Shaping a nanobody against a bacterial YHS domain

A tryptophan, the only one in the binding site, offers its broad ring among tyrosine and isoleucine side chains on the target, a bacterial YHS domain-containing protein. The binder is a nanobody of 121 residues. Every structure and binding outcome here comes from computer prediction, and none has been measured.

Target sequence: MKGDENDPDEFSVVENKKIYFCCGSCVSKFDENQAYYIKAIPELQKKFTDAELKKIGVDKVELLEQRFCPIYPERIINPNSKTIEYKGKTIYLWSSSAARRWARDADRYYEEAVNAGILK

Starting nanobody: EVQLVESGGGTVQPGGSLRLSCEVSGTDIIYYDTGWDRQAPGKQRELVATIIRFGRTEYADSVKGRFAISRDKDKNTVYLEMNNLKPEDTAVYYCDVELSIMGLRDRTRSWGQGTQVTVSS

Predicted structure:
Amino acid sequence: MKGDENDPDEFSVVENKKIYFCCGSCVSKFDENQAYYIKAIPELQKKFTDAELKKIGVDKVELLEQRFCPIYPERIINPNSKTIEYKGKTIYLWSSSAARRWARDADRYYEEAVNAGILK
Amino acid sequence: EVQLVESGGGTVQPGGSLRLSCEVSGTDIIYYDTGWDRQAPGKQRELVATIIRFGRTEYADSVKGRFAISRDKDKNTVYLEMNNLKPEDTAVYYCDVELSIMGLRDRTRSWGQGTQVTVSS
């Protein structure tokens, strides 16, 4: 992200609460599957009552075994994220850009991700 | 709720070693930058060491080469190995975690009550 990384206009609204992000790509990804990300990030769950979490649908979310993108480890992937096949395994990636980077050096990224605990 | 419990502090002679531990409950430390701060009497709290996300470490210049931060994801615990301790290392040491995920601007930070380290001549 360039420019103003604290831009107050980068947010999503869930149950009349604003959730602020550093950039539009994070907002966009969050909005693709709000319940999934609220399930995946405990600190977001704390912003909502149990009744609100149920209304959002958090109780019906099943998280993937893979939580993080191997290329951008602070990014959480979801079931609609890009995938690539690697030695019989499905690898989830944050974006098309992440998929291109992965493909250029897959063995190295896989080794690093296993060492970091992102992949098995 | 996130709770942090520091332990392992104590009194040691100059040149000695201590290992601090910080057990985290109520969350998974993989979502956080994790680290140690310290505060000596009459001084400002200062950063000692940090593990940023998935393993990159940063240290204050005053402790480089003497202190080593690590963590055990399975035990949800952060460690600080302190070697070649000096009187100026005397302080209360605080474990801290700072949310660092999905570009959230809410970087919720939590820390414990601290553990005293005293290096006496």

Residues are numbered sequentially along each chain, without an antibody numbering scheme. In the starting model, the binder's CDR3 loop puts Met102 against that tryptophan, Trp94, and runs its backbone alongside the target's Tyr20 and Cys22. CDR1 meets the target around Pro42, Glu43 and Phe68, while CDR2 reaches its Pro73 and Glu74. All mutations are in the binder, and each candidate is built from the best design so far and compared with it.

Is binding tighter or looser after Ile101→Val?

Result: Tighter, by prediction. In CDR3, isoleucine touches the target's Phe68, Glu74 and Ile76, whereas valine, shorter by a methyl group, keeps only Ile76. Lost contacts do not explain a gain, though a smaller branched side chain may let the loop settle more comfortably. Val101 is carried forward.

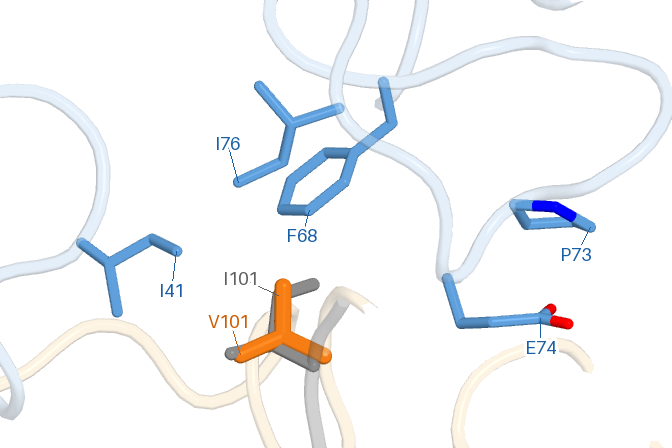
Ile101→Val near the target's Ile41, Phe68, Glu74 and Ile76, with the old side chain gray, the new one orange and target residues blue. Only one of the repeated predictions is pictured each time, with dashes for its possible hydrogen bonds; the text follows the consensus of the predictions, so the two can differ.

If the variant with Ile30→Tyr and Arg105→His were made, would it lose grip on the target?

Result: Yes, its predicted grip loosens greatly, and the model cannot place it reliably. Ile30 in CDR1 had rested against the target's Phe68. Arg105 in CDR3 had lain along the target's Tyr20 and Phe21, hydrogen bonding to their backbone and that of Asp7. Either new ring might fit poorly, but their effects cannot be separated. Both are dropped.

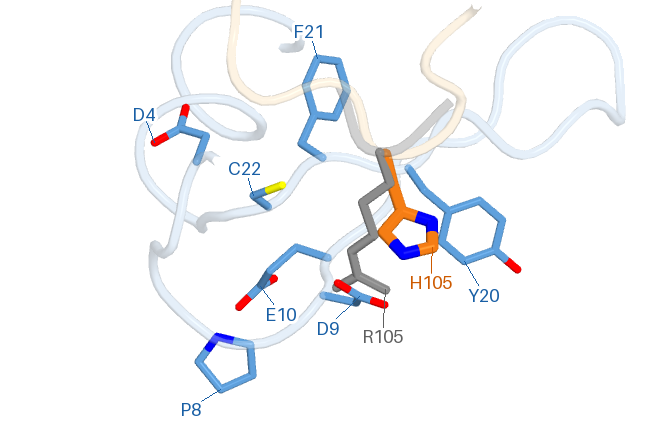
Arg105→His beside the target's Asp9, Glu10, Tyr20, Phe21 and Cys22.

Does Thr57→Ile help or hurt?

Result: Neither, according to the prediction. This CDR2 position makes no lasting contact with the target as either residue. The binder's Arg53 loses its contact with the target's Glu74 and its hydrogen bond to the Pro73 backbone, at no evident cost. Thr57 stays.

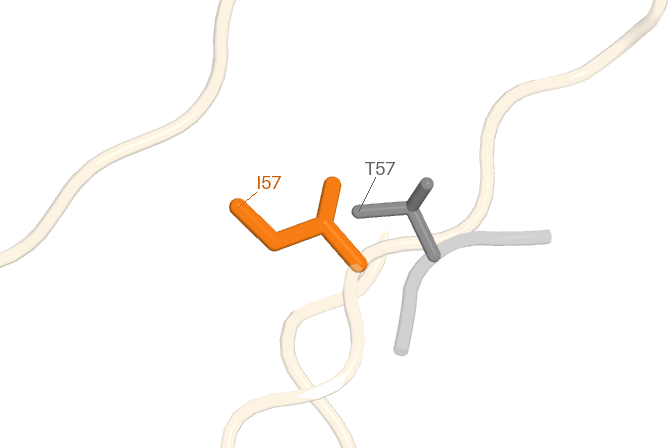
Thr57→Ile, with no target residue near enough to be drawn.

What do Leu99→Ser, Ser100→Ile and Met102→Asp together do to the interaction?

Result: They loosen it severely in the model, leaving no trustworthy arrangement of the complex. Within CDR3, Leu99 had touched the target's Glu43, and Ser100 had just grazed its Glu74. Met102 had filled a pocket formed by the target's Tyr37, Ile41, Arg75, Ile76 and Trp94. A short, charged aspartate in those largely oily surroundings is a likely cause, although it is not tested alone. The candidate is discarded.

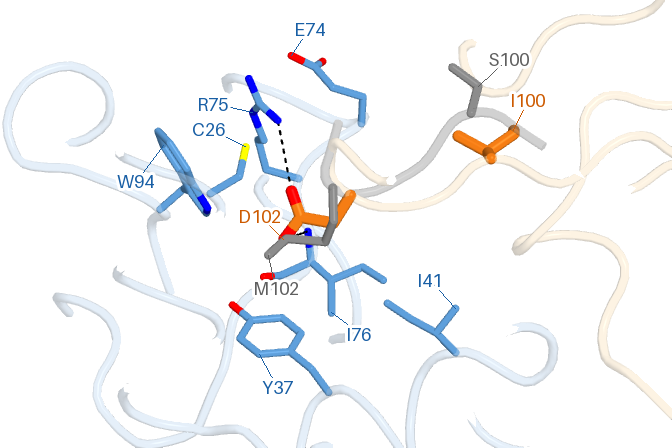
Met102→Asp and Ser100→Ile with the target's Tyr37, Ile41, Glu74, Arg75, Ile76 and Trp94.

Is Tyr31→Glu affinity-enhancing, affinity-reducing or affinity-neutral?

Result: Strongly affinity-reducing, as predicted, with no dependable binding position. This CDR1 tyrosine had set its ring against the target's Pro42 and Phe68 while hydrogen bonding to Arg67 and the backbone of Ala40. Glutamate might seem a good partner for the target's Arg67, but it lacks the ring and the reach, and the site probably depends on that blend of flat surface and polar tip. Tyr31 is retained.

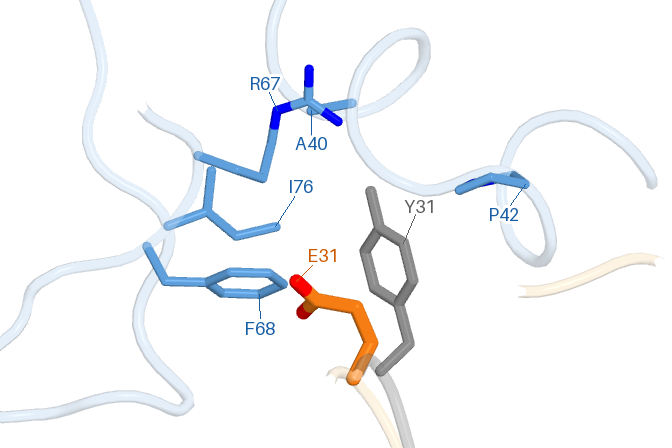
Tyr31→Glu, laid onto the earlier design's pose, among the target's Ala40, Pro42, Arg67, Phe68 and Ile76.

Is binding tighter or looser after Gly55→Thr and Glu98→Arg?

Result: Tighter in the model. Neither position, in CDR2 and CDR3 respectively, holds a steady contact with the target before or after. Elsewhere, the binder's Arg53 gains a salt bridge to the target's Glu74, its Phe54 reaches the target's Ala116, and its Arg105 stops leaning on the target's Asp7. The benefit may be indirect, through loop shape or overall charge, and cannot be assigned to either mutation. Both are carried forward.

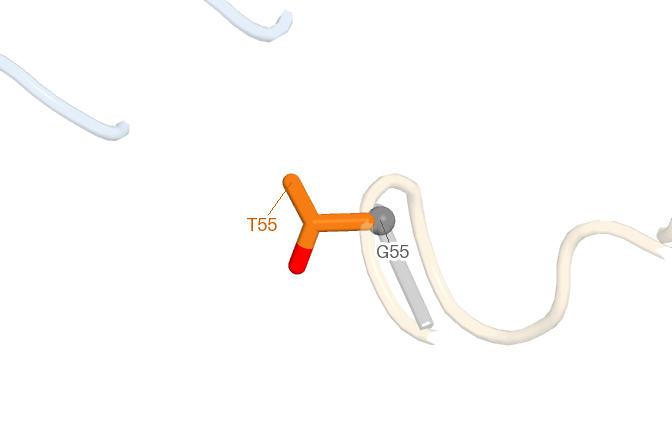
Gly55→Thr, with no target residue close enough to appear.

Would a variant carrying Gly103→Arg and Leu104→Arg lose its grip?

Result: Yes, its grip is expected to loosen drastically, and no convincing complex emerges. In CDR3, Gly103 had made a hydrogen bond with the target's Cys22, backbone to backbone, and Leu104 had nestled among the target's Phe21, Ile41 and Leu44. Long, charged side chains plausibly crowd this close approach and suit the hydrophobic patch badly. Neither is kept.

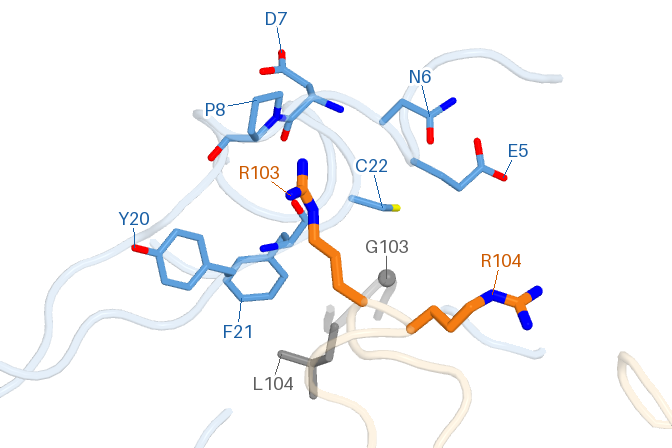
Gly103→Arg and Leu104→Arg, laid onto the earlier design's pose, near the target's Asp7, Tyr20, Phe21 and Cys22.

Does Gly103→Pro help or hurt?

Result: It hurts predicted binding. Proline keeps the backbone bond to the target's Cys22 and adds contacts with its Phe21, Cys26 and Tyr37. However, the binder's neighbouring Met102 shifts away from that Tyr37, and the salt bridge from the binder's Arg53 disappears. Filling the space beside glycine seems to disturb the loop's fit, so added contact need not mean improvement. Gly103 stays.

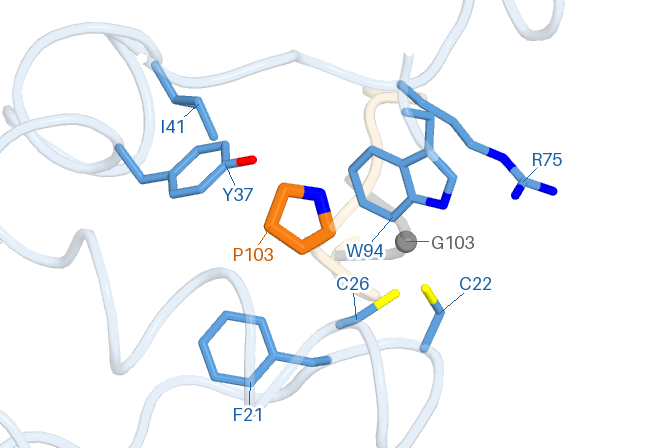
Gly103→Pro among the target's Phe21, Cys22, Cys26, Tyr37 and Trp94.

What do Arg53→Leu and Gly103→Leu do to the interaction?

Result: They loosen the modelled interaction a great deal. Leu53 trades the salt bridge with the target's Glu74 for simple contact. Leu103 keeps the backbone bond and presses against the target's Cys22, Cys26 and Arg75, while the binder's Leu104 loses touch with the target's Ile41. Crowding at 103 would fit the proline result, though this pair does not isolate it. The candidate is set aside.

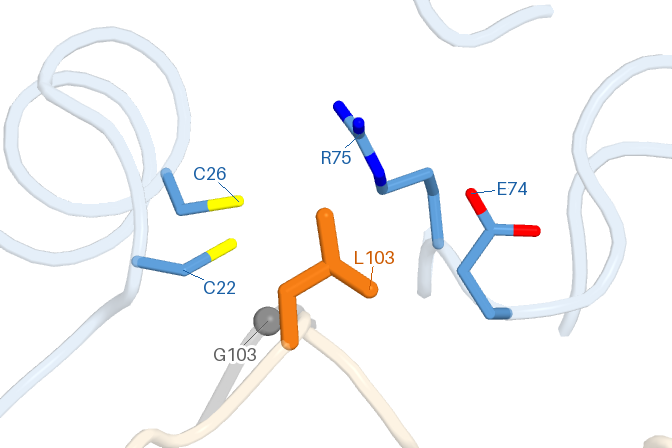
Gly103→Leu next to the target's Cys22, Cys26, Glu74 and Arg75.

How should Gly103→Asp with Leu104→Pro be categorised for affinity?

Result: Heavily affinity-reducing, by prediction, and the binder finds no credible placement. Aspartate brings charge to where glycine approached the target's Cys22. Proline restricts the backbone and lacks leucine's reach toward the target's Phe21, Ile41 and Leu44. Either could unseat the loop, and both are dropped.

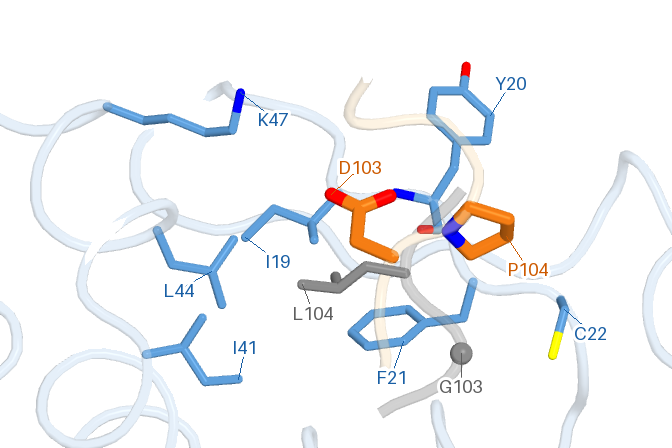
Gly103→Asp and Leu104→Pro, laid onto the earlier design's pose, by the target's Phe21, Cys22, Ile41 and Leu44.

Is binding tighter or looser after Phe54→Leu and Leu104→Trp?

Result: Much looser, as computed. In CDR2, Leu54 keeps the target's Pro73 and Ile118 but exchanges Ala116 for Phe68. Trp104 retains leucine's partners and spreads to the target's Ile19, Glu43 and Lys47, while the binder's Met102 slips off the target's Ile41 toward Phe21 and Cys26. The large ring may displace the loop, though losing the ring at 54 could also matter. Neither mutation survives.

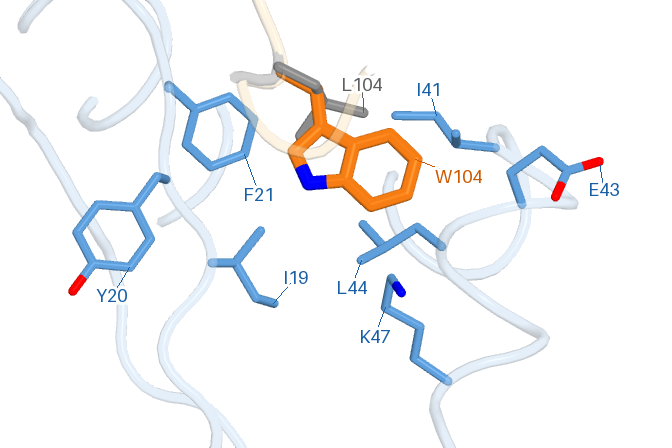
Leu104→Trp against the target's Ile19, Phe21, Ile41, Glu43, Leu44 and Lys47.

If Thr57→Ile were made in the present background, which includes Thr55 and Arg98, would the binder lose grip?

Result: No, its predicted grip stays about the same. Position 57 again remains clear of the target. The salt bridge between the binder's Arg53 and the target's Glu74 vanishes without a notable penalty, suggesting that it contributes little. Threonine is left in place.

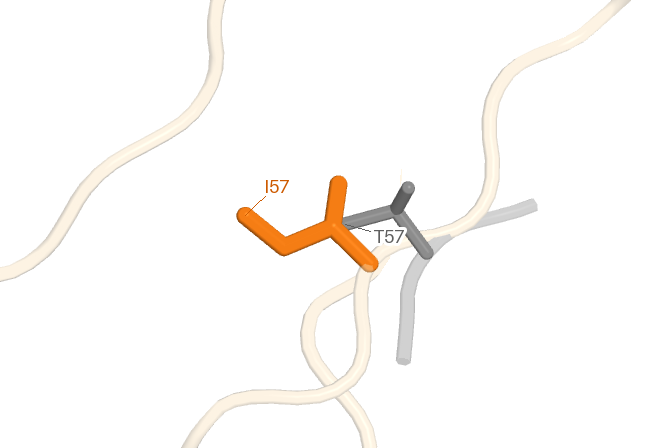
Thr57→Ile, shown without target residues because none lies close enough.

Do Phe54→Lys, Met102→Trp and Thr108→Asn help or hurt?

Result: They hurt badly in the prediction, which yields no reliable complex. Lysine puts a charge where Phe54 met the target's nonpolar Pro73, Ala116 and Ile118. Tryptophan is hydrophobic but may be too bulky and rigid for the methionine's pocket beside the target's Trp94. Thr108 in CDR3 had touched the target's Glu43. The blame cannot be divided, and all three are rejected.

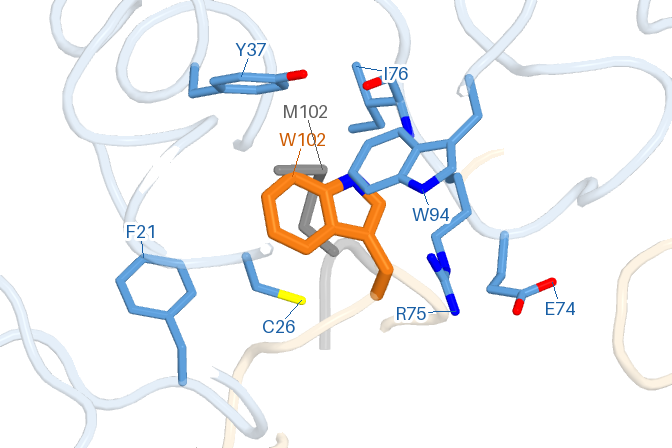
Met102→Trp amid the target's Phe21, Cys26, Tyr37, Arg75, Ile76 and Trp94.

What do Phe54→Trp, Val101→Ile and Leu104→Tyr do to the interaction?

Result: They are predicted to loosen it. Trp54 adds the target's Phe68 to its partners, Ile101 adds Ile41 and Phe68, and Tyr104 gains Ile19 but loses Ile41. The binder's Met102 leaves the target's Ile41 and Ile76 and takes over from Gly103 the backbone bond to Cys22. These larger side chains seem collectively to push CDR3 out of position. None is adopted.

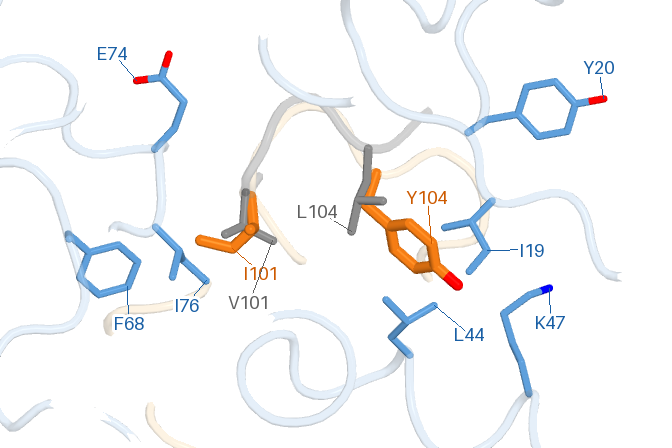
Leu104→Tyr and Val101→Ile near the target's Ile19, Leu44, Lys47, Phe68 and Ile76.

Are Tyr32→Phe, Arg53→Leu and Ser100→Asn together affinity-enhancing, affinity-reducing or affinity-neutral?

Result: Affinity-enhancing in the model. Phe32 in CDR1 gives up tyrosine's hydrogen bond to the target's Glu43 but lies against that residue, and the binder's Thr27 now supplies a hydrogen bond to it. Leu53 rests on the target's Glu74 without a salt bridge, and Asn100 only brushes it, as serine did. The binder's Tyr31 also reaches the target's Ile76. No single mutation earns the credit, but Leu53 is evidently tolerable here, which points toward Leu103 in the earlier pairing. All three are carried forward.

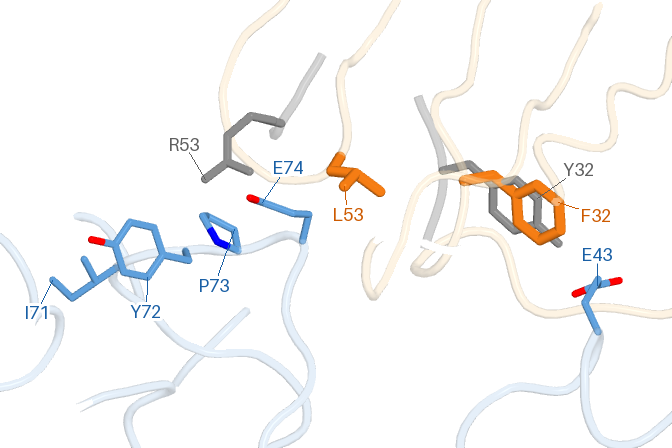
Arg53→Leu and Tyr32→Phe with the target's Glu43, Tyr72, Pro73 and Glu74.

Is binding tighter or looser after Gly26→Val and Arg105→Thr?

Result: Looser, the prediction says. In CDR1, Val26 loses glycine's backbone hydrogen bond to the target's Lys46 and only skims Glu43, while the binder's Thr27 loses its bond to that glutamate. Thr105 preserves the backbone pairing with the target's Tyr20 and touches Tyr20, Phe21 and Cys22. The lost CDR1 bonds offer a plausible explanation, though neither mutation is isolated. Both are dropped.

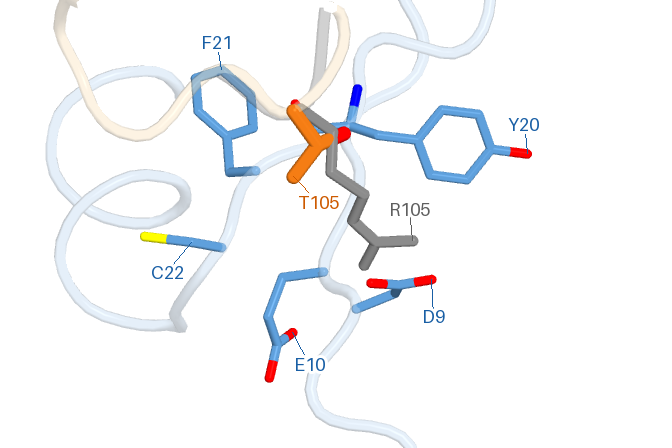
Arg105→Thr alongside the target's Glu10, Tyr20, Phe21 and Cys22.

If the Arg105→Val variant were made, would it lose grip?

Result: No, its computed grip is essentially unchanged. Valine gives up arginine's hydrogen bond to the backbone of the target's Phe21, yet keeps the backbone pairing with Tyr20 and contact with both residues. Length and positive charge therefore seem dispensable here, which also casts more suspicion on Val26 in the previous candidate. With no gain, Arg105 stays.

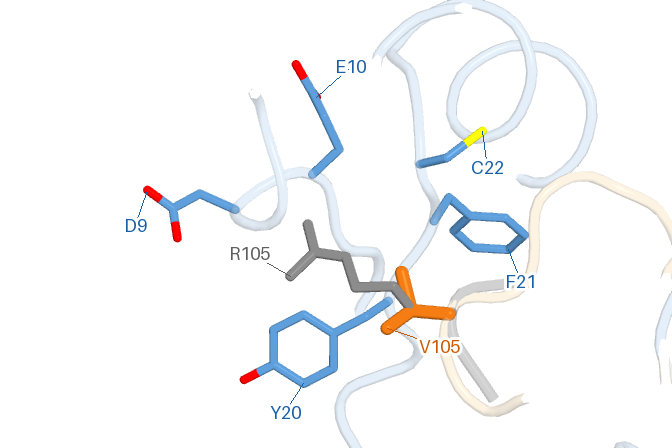
Arg105→Val alongside the target's Glu10, Tyr20, Phe21 and Cys22.

The best design overall carries Tyr32→Phe, Arg53→Leu, Gly55→Thr, Glu98→Arg, Ser100→Asn and Ile101→Val. It is predicted to bind far better than the starting nanobody, and its interface is modelled with confidence.

Final nanobody: EVQLVESGGGTVQPGGSLRLSCEVSGTDIIYFDTGWDRQAPGKQRELVATIILFTRTEYADSVKGRFAISRDKDKNTVYLEMNNLKPEDTAVYYCDVRLNVMGLRDRTRSWGQGTQVTVSS

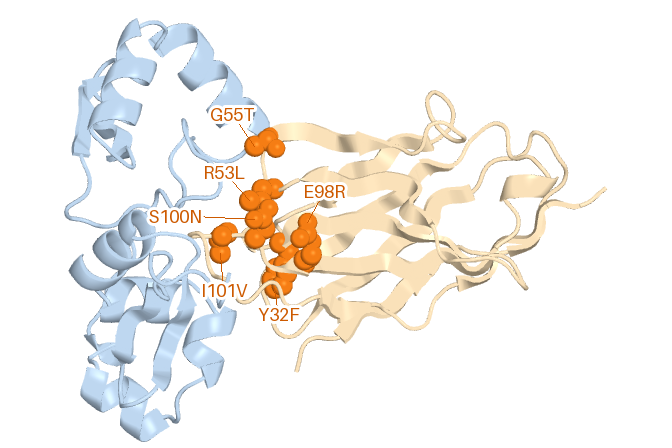
The whole final complex, with the target pale blue, the binder pale orange and side chains that differ from the start as orange spheres.

The predictions favor a binder with a closely fitted CDR3: compact valine at 101 against the target's Ile41 and Ile76, flexible methionine at 102 beside its Tyr37 and Trp94, glycine at 103 against its Cys22, and leucine at 104 among its Phe21, Ile41 and Leu44. The evidence at 102 and 104 comes only from combined mutations. Position 105 accepts arginine or valine with the backbone pairing to the target's Tyr20 intact, and the binder's Asp106 retains an untested salt bridge to the target's Lys47.

Outside CDR3, the models favor tyrosine at 31, whose ring and hydroxyl suit the target's Ala40, Pro42, Arg67 and Phe68. More tentatively, they favor phenylalanine at 54 over the target's Pro73, Ala116 and Ile118, and glycine at 26 near its Lys46. A salt bridge to the target's Glu74 appears optional. The changes to avoid, by prediction, are trading the ring at 31 for an acid, placing charge or extra bulk at 102 through 104, and enlarging side chains merely to touch more of the target.